# Nanobody substitutions against an Apilactobacillus DUF2513 protein

The target was a DUF2513 domain-containing protein from Apilactobacillus, possibly a single domain of a longer chain.

Target sequence: MKLNHECVRKCLLVLENNIGVANAVDSKKLINALDYDKDESFYALQKLSEGGFIVGGPTVLYPVGGAQKHYAPITDITWKGHEYLDAIRDDKIWKKAKSATSSLKSVSLSVMKDVASHFLTEYIKGNLM

Its site combined the helical residues K10, L13, V14, N17, N18, K29, L30, A33, R89 and D91 with the loop residues V25, L34, D35 and Y36. The binder was a nanobody of 124 residues, numbered sequentially rather than by an antibody scheme.

Starting nanobody: QVQLVESGGGLVQAGGSLRLSCAASRRTDLLDRMAWFRQAPGKEREFVAKIRWYSGSTTYGDSVKGRFTISRDNAEYLVYLQMDSLKPEDTAVYYCAARVINNLNLPEDYYNYWGQGTQVTVSS

Predicted structure:
Amino acid sequence: MKLNHECVRKCLLVLENNIGVANAVDSKKLINALDYDKDESFYALQKLSEGGFIVGGPTVLYPVGGAQKHYAPITDITWKGHEYLDAIRDDKIWKKAKSATSSLKSVSLSVMKDVASHFLTEYIKGNLM
Amino acid sequence: QVQLVESGGGLVQAGGSLRLSCAASRRTDLLDRMAWFRQAPGKEREFVAKIRWYSGSTTYGDSVKGRFTISRDNAEYLVYLQMDSLKPEDTAVYYCAARVINNLNLPEDYYNYWGQGTQVTVSS
Repeated sequence: MKLNHECVRKCLLVLENNIGVANAVDSKKLINALDYDKDESFYALQKLSEGGFIVGGPTVLYPVGGAQKHYAPITDITWKGHEYLDAIRDDKIWKKAKSATSSLKSVSLSVMKDVASHFLTEYIKGNLM
Repeated sequence: QVQLVESGGGLVQAGGSLRLSCAASRRTDLLDRMAWFRQAPGKEREFVAKIRWYSGSTTYGDSVKGRFTISRDNAEYLVYLQMDSLKPEDTAVYYCAARVINNLNLPEDYYNYWGQGTQVTVSS
């Protein structure tokens, strides 16, 4: 399944607004609240967790009898997750990151984070000049 | 706090057309969907149309289906209501509403931010 980076961004923005100290987000509630295909949202959160951007979230278990979806709570946005979120929160920077990667068949979270961080740094340098 | 500002209301003759606009600003990053409601004097508020922000999927109230069209401009955070074949019974204050996912416990189809409304008057 191809990663939907718009969905990833929305997941992080909603999580930031809903995760507090000592409380978690129900990952199934989050998937159901979003205006994206449920499998796209599941996959976005799964990759955020595997990439170390969030703690917890949905995964697939492989017990005897076949694959089973598991909806673990999301307990935190990691330092890496906050760095990415801070780079992509601004619509102008997000548009530039998408435009810069639009010709590629697929882009990893790590690549998109590096691209977005580059444009944020350039924006800051431009305002300091 | 999301702010919603309607515009485009006014006086129009029956059979005419009018286009309402609603501009959303501040904290629009959590915007999930937008809608139009209307309220005529002495009547309950009535659902007119809604649009899901990402997919663009639309739903209409039965009284306006086929005559009204909701659309949006994602880049500018604008939503429009094109009203064609207007009737005197369309006379109402039209409200823009937004569902913003600032709380995951929001009920389905709950709109937590509202504009102040714009008057539409359709004369015979």

Every structure and binding outcome here came from computation, not experiment. Each variant was built on the baseline, the best design up to that point, and compared with it.

## R52→Y, I101→W and L104→M

With R52→Y in CDR2 and I101→W and L104→M in CDR3, predicted affinity fell sharply. In the baseline, R52 formed a salt bridge with target D35, I101 lay against target V14 and A33, and L104 against target V14, N18, V25 and L30. The variant could not be placed reliably. Lost charge pairing or the bulky tryptophan might have been responsible, but the substitutions could not be judged separately.

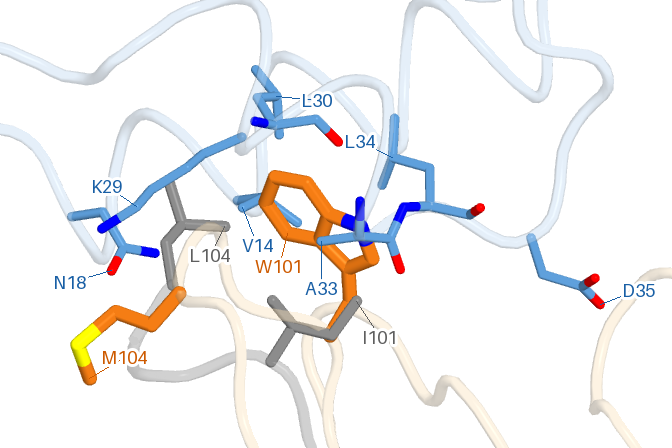
L104→M and I101→W are overlaid on the baseline pose near target V14, L30 and A33, with old side chains gray, new ones orange and target residues blue. Here and below, any dashes link polar atoms that lie close in one sampled model; the description keeps to bonds found in a majority of the models.

## L104→V

L104→V alone was predicted to weaken binding greatly, and the model settled on no dependable pose. Valine is hydrophobic but shorter than leucine and branches nearer the backbone, so it probably could not fill the same space between target V14, V25 and L30.

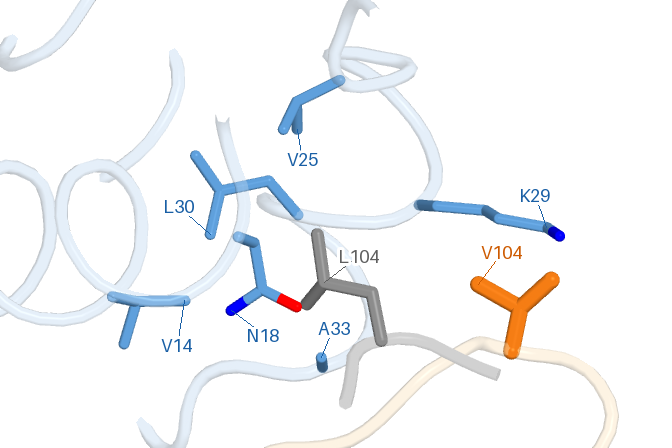
L104→V is overlaid on the baseline pose beside target V14, V25 and L30.

## L104→Q

The L104→Q variant ranked far lower, with its placement uncertain. Glutamine has enough reach, but it would bring a polar amide to the largely nonpolar patch that leucine had covered, probably shedding water for little return.

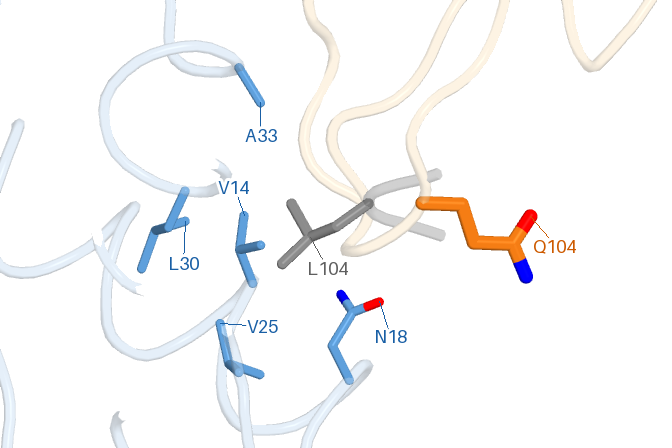
L104→Q is superposed on the baseline pose near target V14, N18 and L30.

## N105→V

Predicted affinity decreased steeply with N105→V in CDR3. The asparagine had hydrogen-bonded to target K29, which a valine side chain cannot do. No convincing complex emerged, so the missing bond was a plausible cause, though a change in loop shape was also possible.

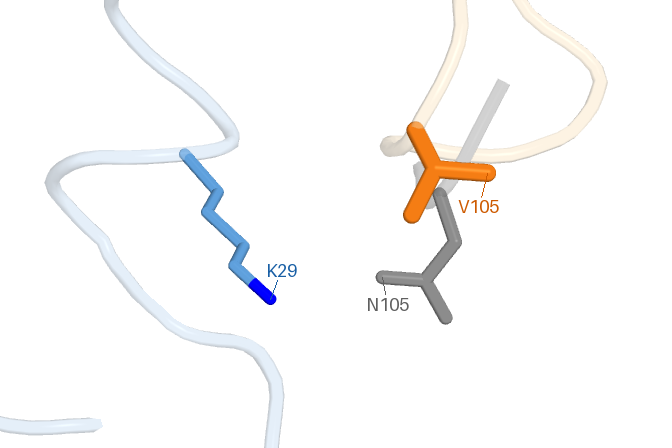
N105→V is shown with target K29.

## L31→D, D32→K and L104→R

Combining L31→D and D32→K in CDR1 with L104→R ranked far lower. L31 had made a backbone hydrogen bond to target K10, while D32 only grazed target A33, L34 and D35. The new pose was unreliable. A charge on the nonpolar patch under residue 104 seemed unfavorable, but the CDR1 substitutions may have contributed.

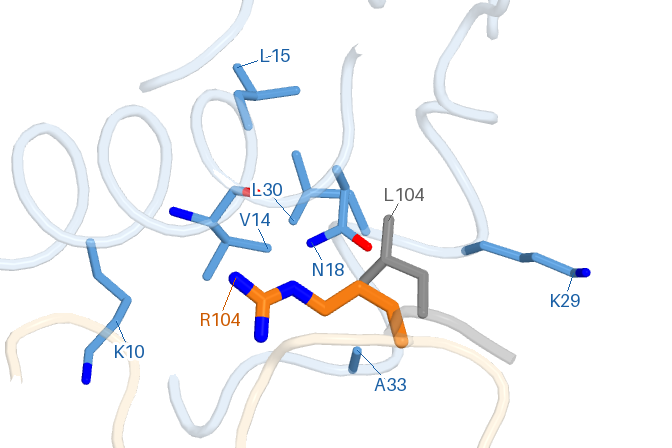
L104→R is overlaid on the baseline pose among target V14, N18 and L30.

## L30→Y

Substituting L30→Y in the nanobody's CDR1 lowered predicted affinity. The leucine had rested on target L13, V14 and N17, whereas the tyrosine variant had no well-defined pose. An aromatic ring may have been too large for this spot on the helix.

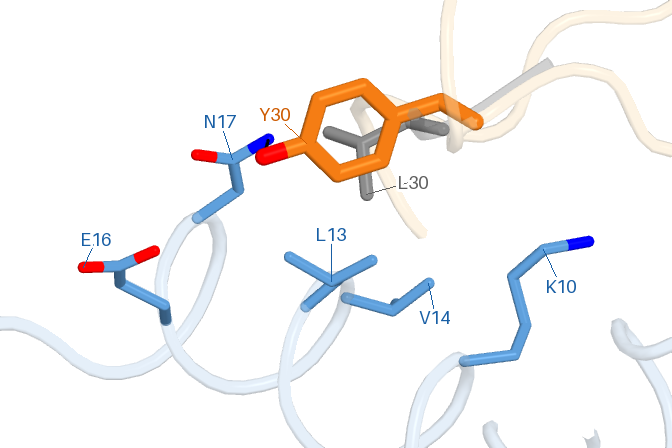
Nanobody L30→Y is shown near target L13, V14 and N17.

## L104→N

L104→N caused a large fall in predicted affinity and left the docking uncertain. Asparagine roughly resembles leucine in outline but is polar. Taken with the valine and glutamine results, this suggested that the patch around target V14 and L30 needed both leucine's shape and its hydrophobicity.

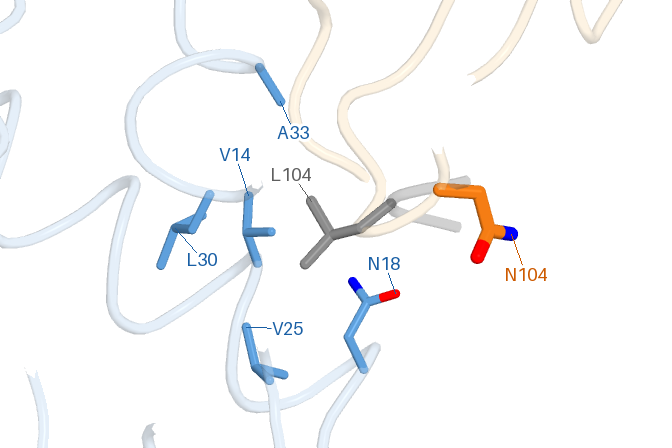
L104→N is laid over the baseline pose beside target V14, V25 and L30.

## L30→N

The nanobody carrying L30→N ranked far lower, again without a trustworthy pose. An amide would be a poor replacement for leucine's hydrocarbon contact with target L13 and V14, even with the polar N17 alongside.

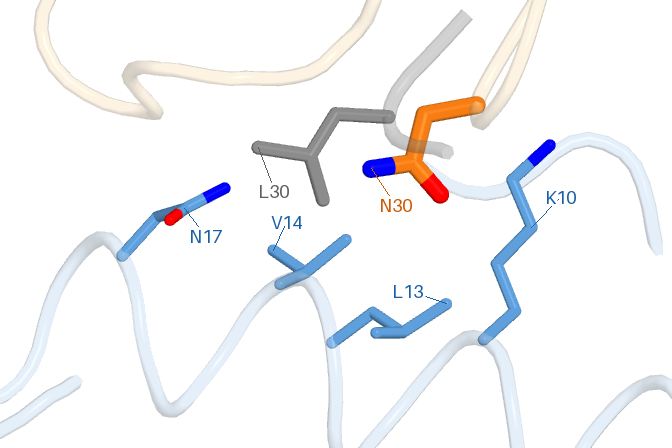
Nanobody L30→N is shown with target L13, V14 and N17.

## L31→F, N102→T and L104→T

Together, L31→F, N102→T and L104→T were predicted to weaken binding severely. L31 and the CDR3 residue N102 had bonded through the backbone to target K10 and N17, respectively, and no reliable pose showed whether those bonds survived. The short, polar threonine at 104 was the likeliest culprit, given the single substitutions there, but it was not isolated.

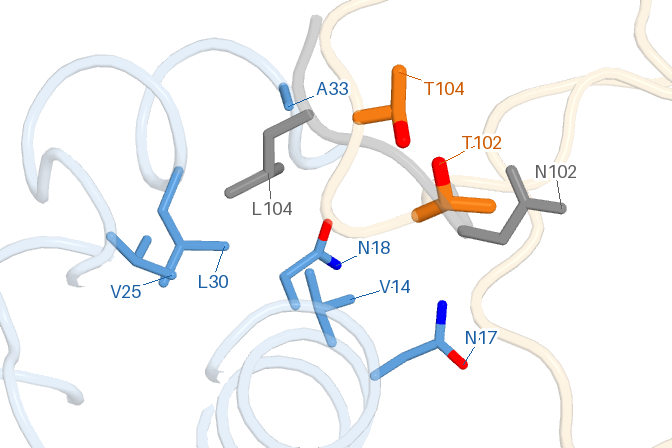
L104→T and N102→T are overlaid on the baseline pose near target V14, N17 and N18.

## Y54→V

Predicted affinity rose with Y54→V in CDR2, and this variant became the baseline. Valine kept tyrosine's backbone hydrogen bond to target D35 and its packing on D35 and Y36, but gave up the hydrogen bond to target N4. Elsewhere, N102 lost its bond to target N17, and L104 its contact with target V25. These losses did not explain the gain, although they suggested that the ring and its hydroxyl were dispensable.

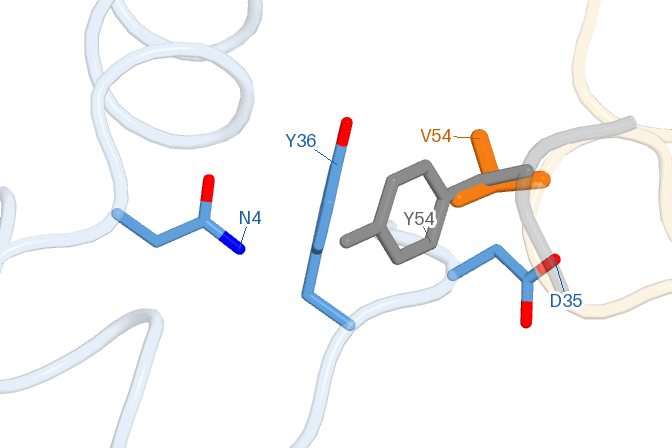
Y54→V is shown with target N4, D35 and Y36.

## T28→N, L30→V and I101→L

T28→N and L30→V in CDR1, together with I101→L, were predicted to strengthen binding, and all were carried forward. Residue 28 made no lasting contact before or after, and V30 covered target L13, V14 and N17 as leucine had. I101 had been packing only on target V14 in this baseline, whereas L101 also reached A33 and made a backbone hydrogen bond to N18.

N103 gained a backbone bond to target N18 too, while L104 lost contact with target K29 and nanobody D29 came close to the like-charged target D91. A better-seated CDR3 may have outweighed those costs, but no single substitution could be credited.

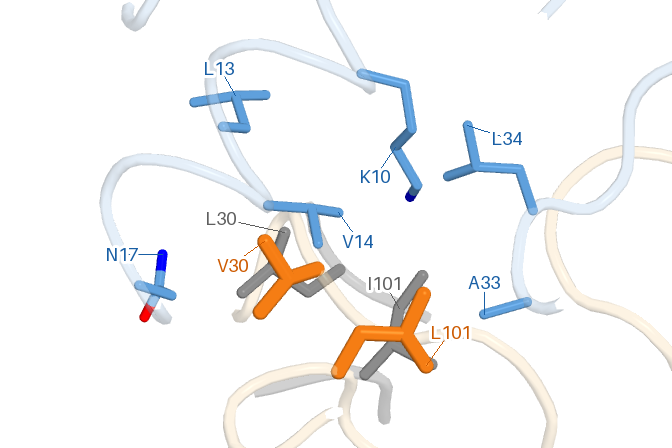
Nanobody L30→V and I101→L are shown near target L13, V14, N17 and A33.

## R27→F, L31→I and L104→F

With R27→F and L31→I in CDR1 plus L104→F, predicted affinity decreased greatly. Residue 27 made no persistent contact in either form, and I31 retained the backbone bond to target K10. F104 kept leucine's packing on target V14, N18 and L30 and spread onto V25, K29 and A33, but lost the backbone hydrogen bond to N18. Nanobody N28 also settled against target R89.

Broader contact therefore did not bring a better prediction. The ring may have displaced CDR3, although the other substitutions could share the blame.

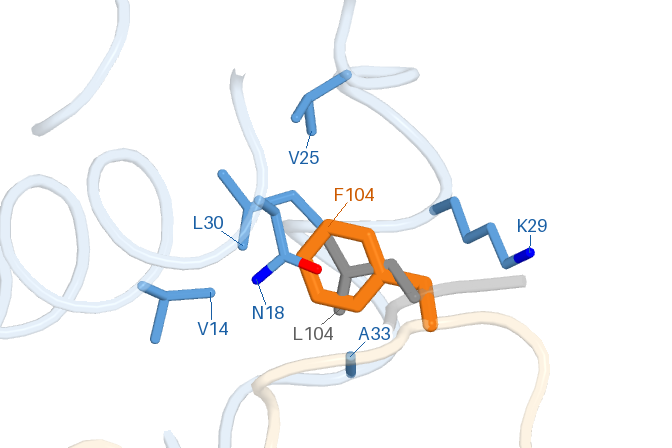
L104→F is shown among target V14, N18, V25, K29, L30 and A33.

## S57→R

S57→R in CDR2 increased predicted affinity and was kept in the new baseline. Serine had made no stable contact, but arginine formed a salt bridge with target D35. Its length and positive charge probably explained the gain, letting an unused position reach an acidic residue that CDR2 already engaged.

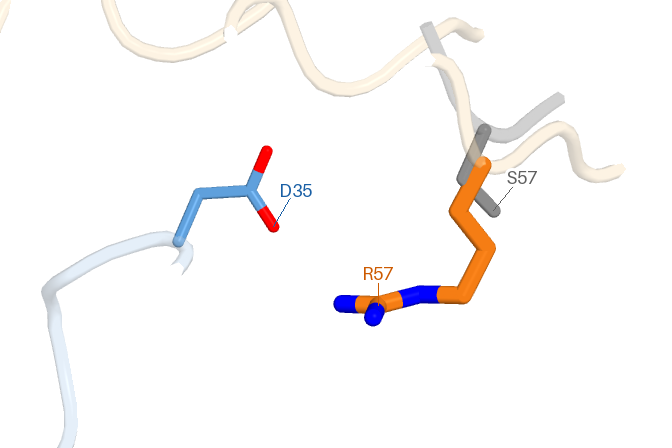
S57→R is shown with target D35.

## V54→R, V100→T and N105→D

Predicted affinity was essentially unchanged by V54→R together with V100→T and N105→D in CDR3, so the baseline stood. R54 still packed on target D35 and Y36 and hydrogen-bonded to the D35 backbone. Residue 100 stayed out of steady contact, and D105 turned the hydrogen bond with target K29 into a salt bridge.

N102 gained a hydrogen bond to target N17 as N103 lost its backbone bond to N18. Gains and losses may have cancelled, but aspartate at 105 appeared tolerable, consistent with K29 wanting a polar partner.

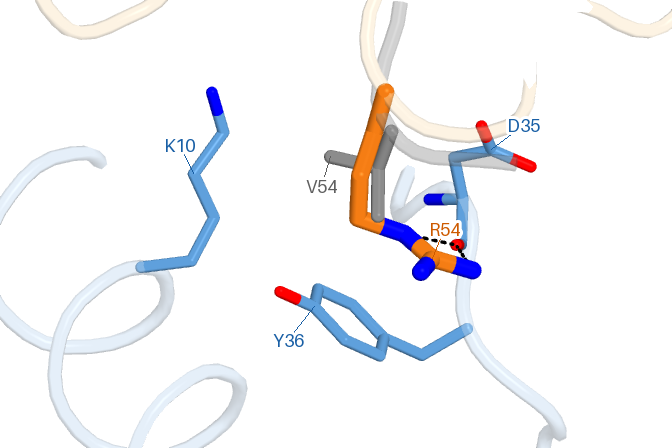
V54→R is shown near target K10, D35 and Y36.

## D32→N, W53→N and L101→I

The variant with D32→N, the CDR2 substitution W53→N and L101→I ranked far lower. Residue 32 went from brushing target A33 and D35 to hydrogen-bonding with the A33 backbone. Residue 53 still only skimmed target D35, and I101 kept leucine's contacts with target V14, A33 and N18.

The losses lay elsewhere: R57's salt bridge with target D35, R52's bond to the target A33 backbone and V30's packing on target N17. A new salt bridge from D29 to target R9 evidently did not compensate. Removing the tryptophan may have unsettled CDR2, but that idea was not tested alone.

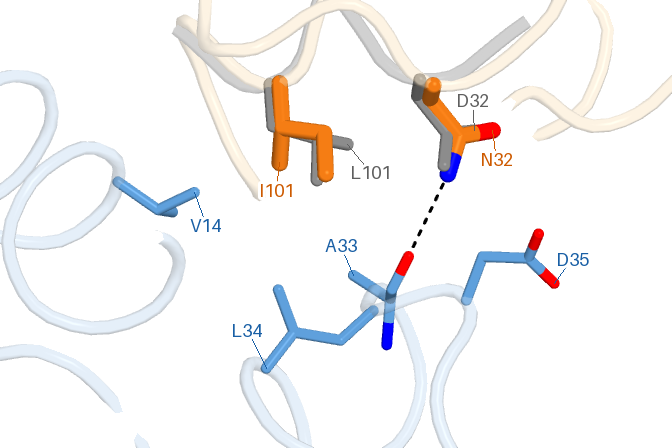
L101→I and D32→N are shown near target V14, A33 and D35.

## R27→H

Predicted affinity fell with R27→H. In this baseline, R27 had come to form a salt bridge with target D91, whereas the shorter, mostly neutral histidine held no contact. D29 also lost its backbone bond to target K10 and its packing on L13, and V30 left target N17. The arginine thus seemed to help hold CDR1 against the site.

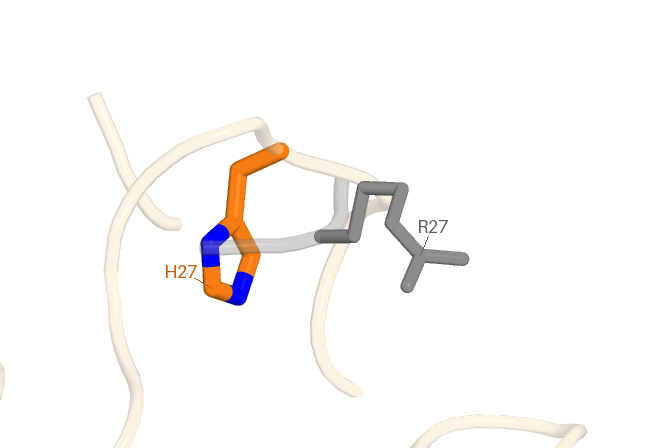
R27→H is shown with the baseline binder laid onto the variant's pose, with no target residue close enough to draw.

## The final design

The best design was the S57→R variant, which also carried T28→N, L30→V, Y54→V and I101→L. It ranked far higher than the starting nanobody, and its interface was predicted with confidence.

Final nanobody: QVQLVESGGGLVQAGGSLRLSCAASRRNDVLDRMAWFRQAPGKEREFVAKIRWVSGRTTYGDSVKGRFTISRDNAEYLVYLQMDSLKPEDTAVYYCAARVLNNLNLPEDYYNYWGQGTQVTVSS

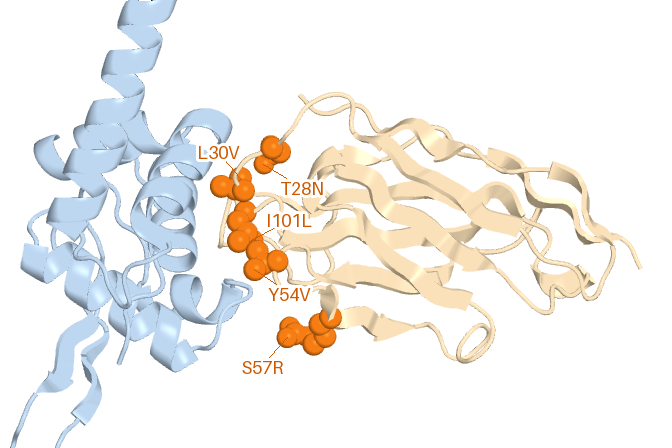
The final complex is shown with the target pale blue, the nanobody pale orange and side chains that differ from the start as orange spheres.

## What this target wanted from a binder

The predictions favored aliphatic side chains over the helical surface around target V14. Leucine at nanobody position 104 was the clearest preference, since every variant replacing it ranked far lower. Position 30 suited leucine or valine, and leucine at 101 was part of an improved combination. Backbone hydrogen bonds accompanied this packing, from nanobody residues 29 and 31 to target K10 and from 101, 103 and 104 to target N18.

Around that patch, the predictions favored polar and charged partners: arginine at 57 for target D35, arginine at 27 for target D91, and asparagine, or possibly aspartate, at 105 for target K29. Nanobody R52 and S55 supported the contact around target A33 and D35, where valine at 54 was preferred to tyrosine.

The choices to avoid were polar or shorter side chains at 104, and probably aromatic ones too, along with tyrosine or asparagine at 30, valine at 105 and histidine at 27.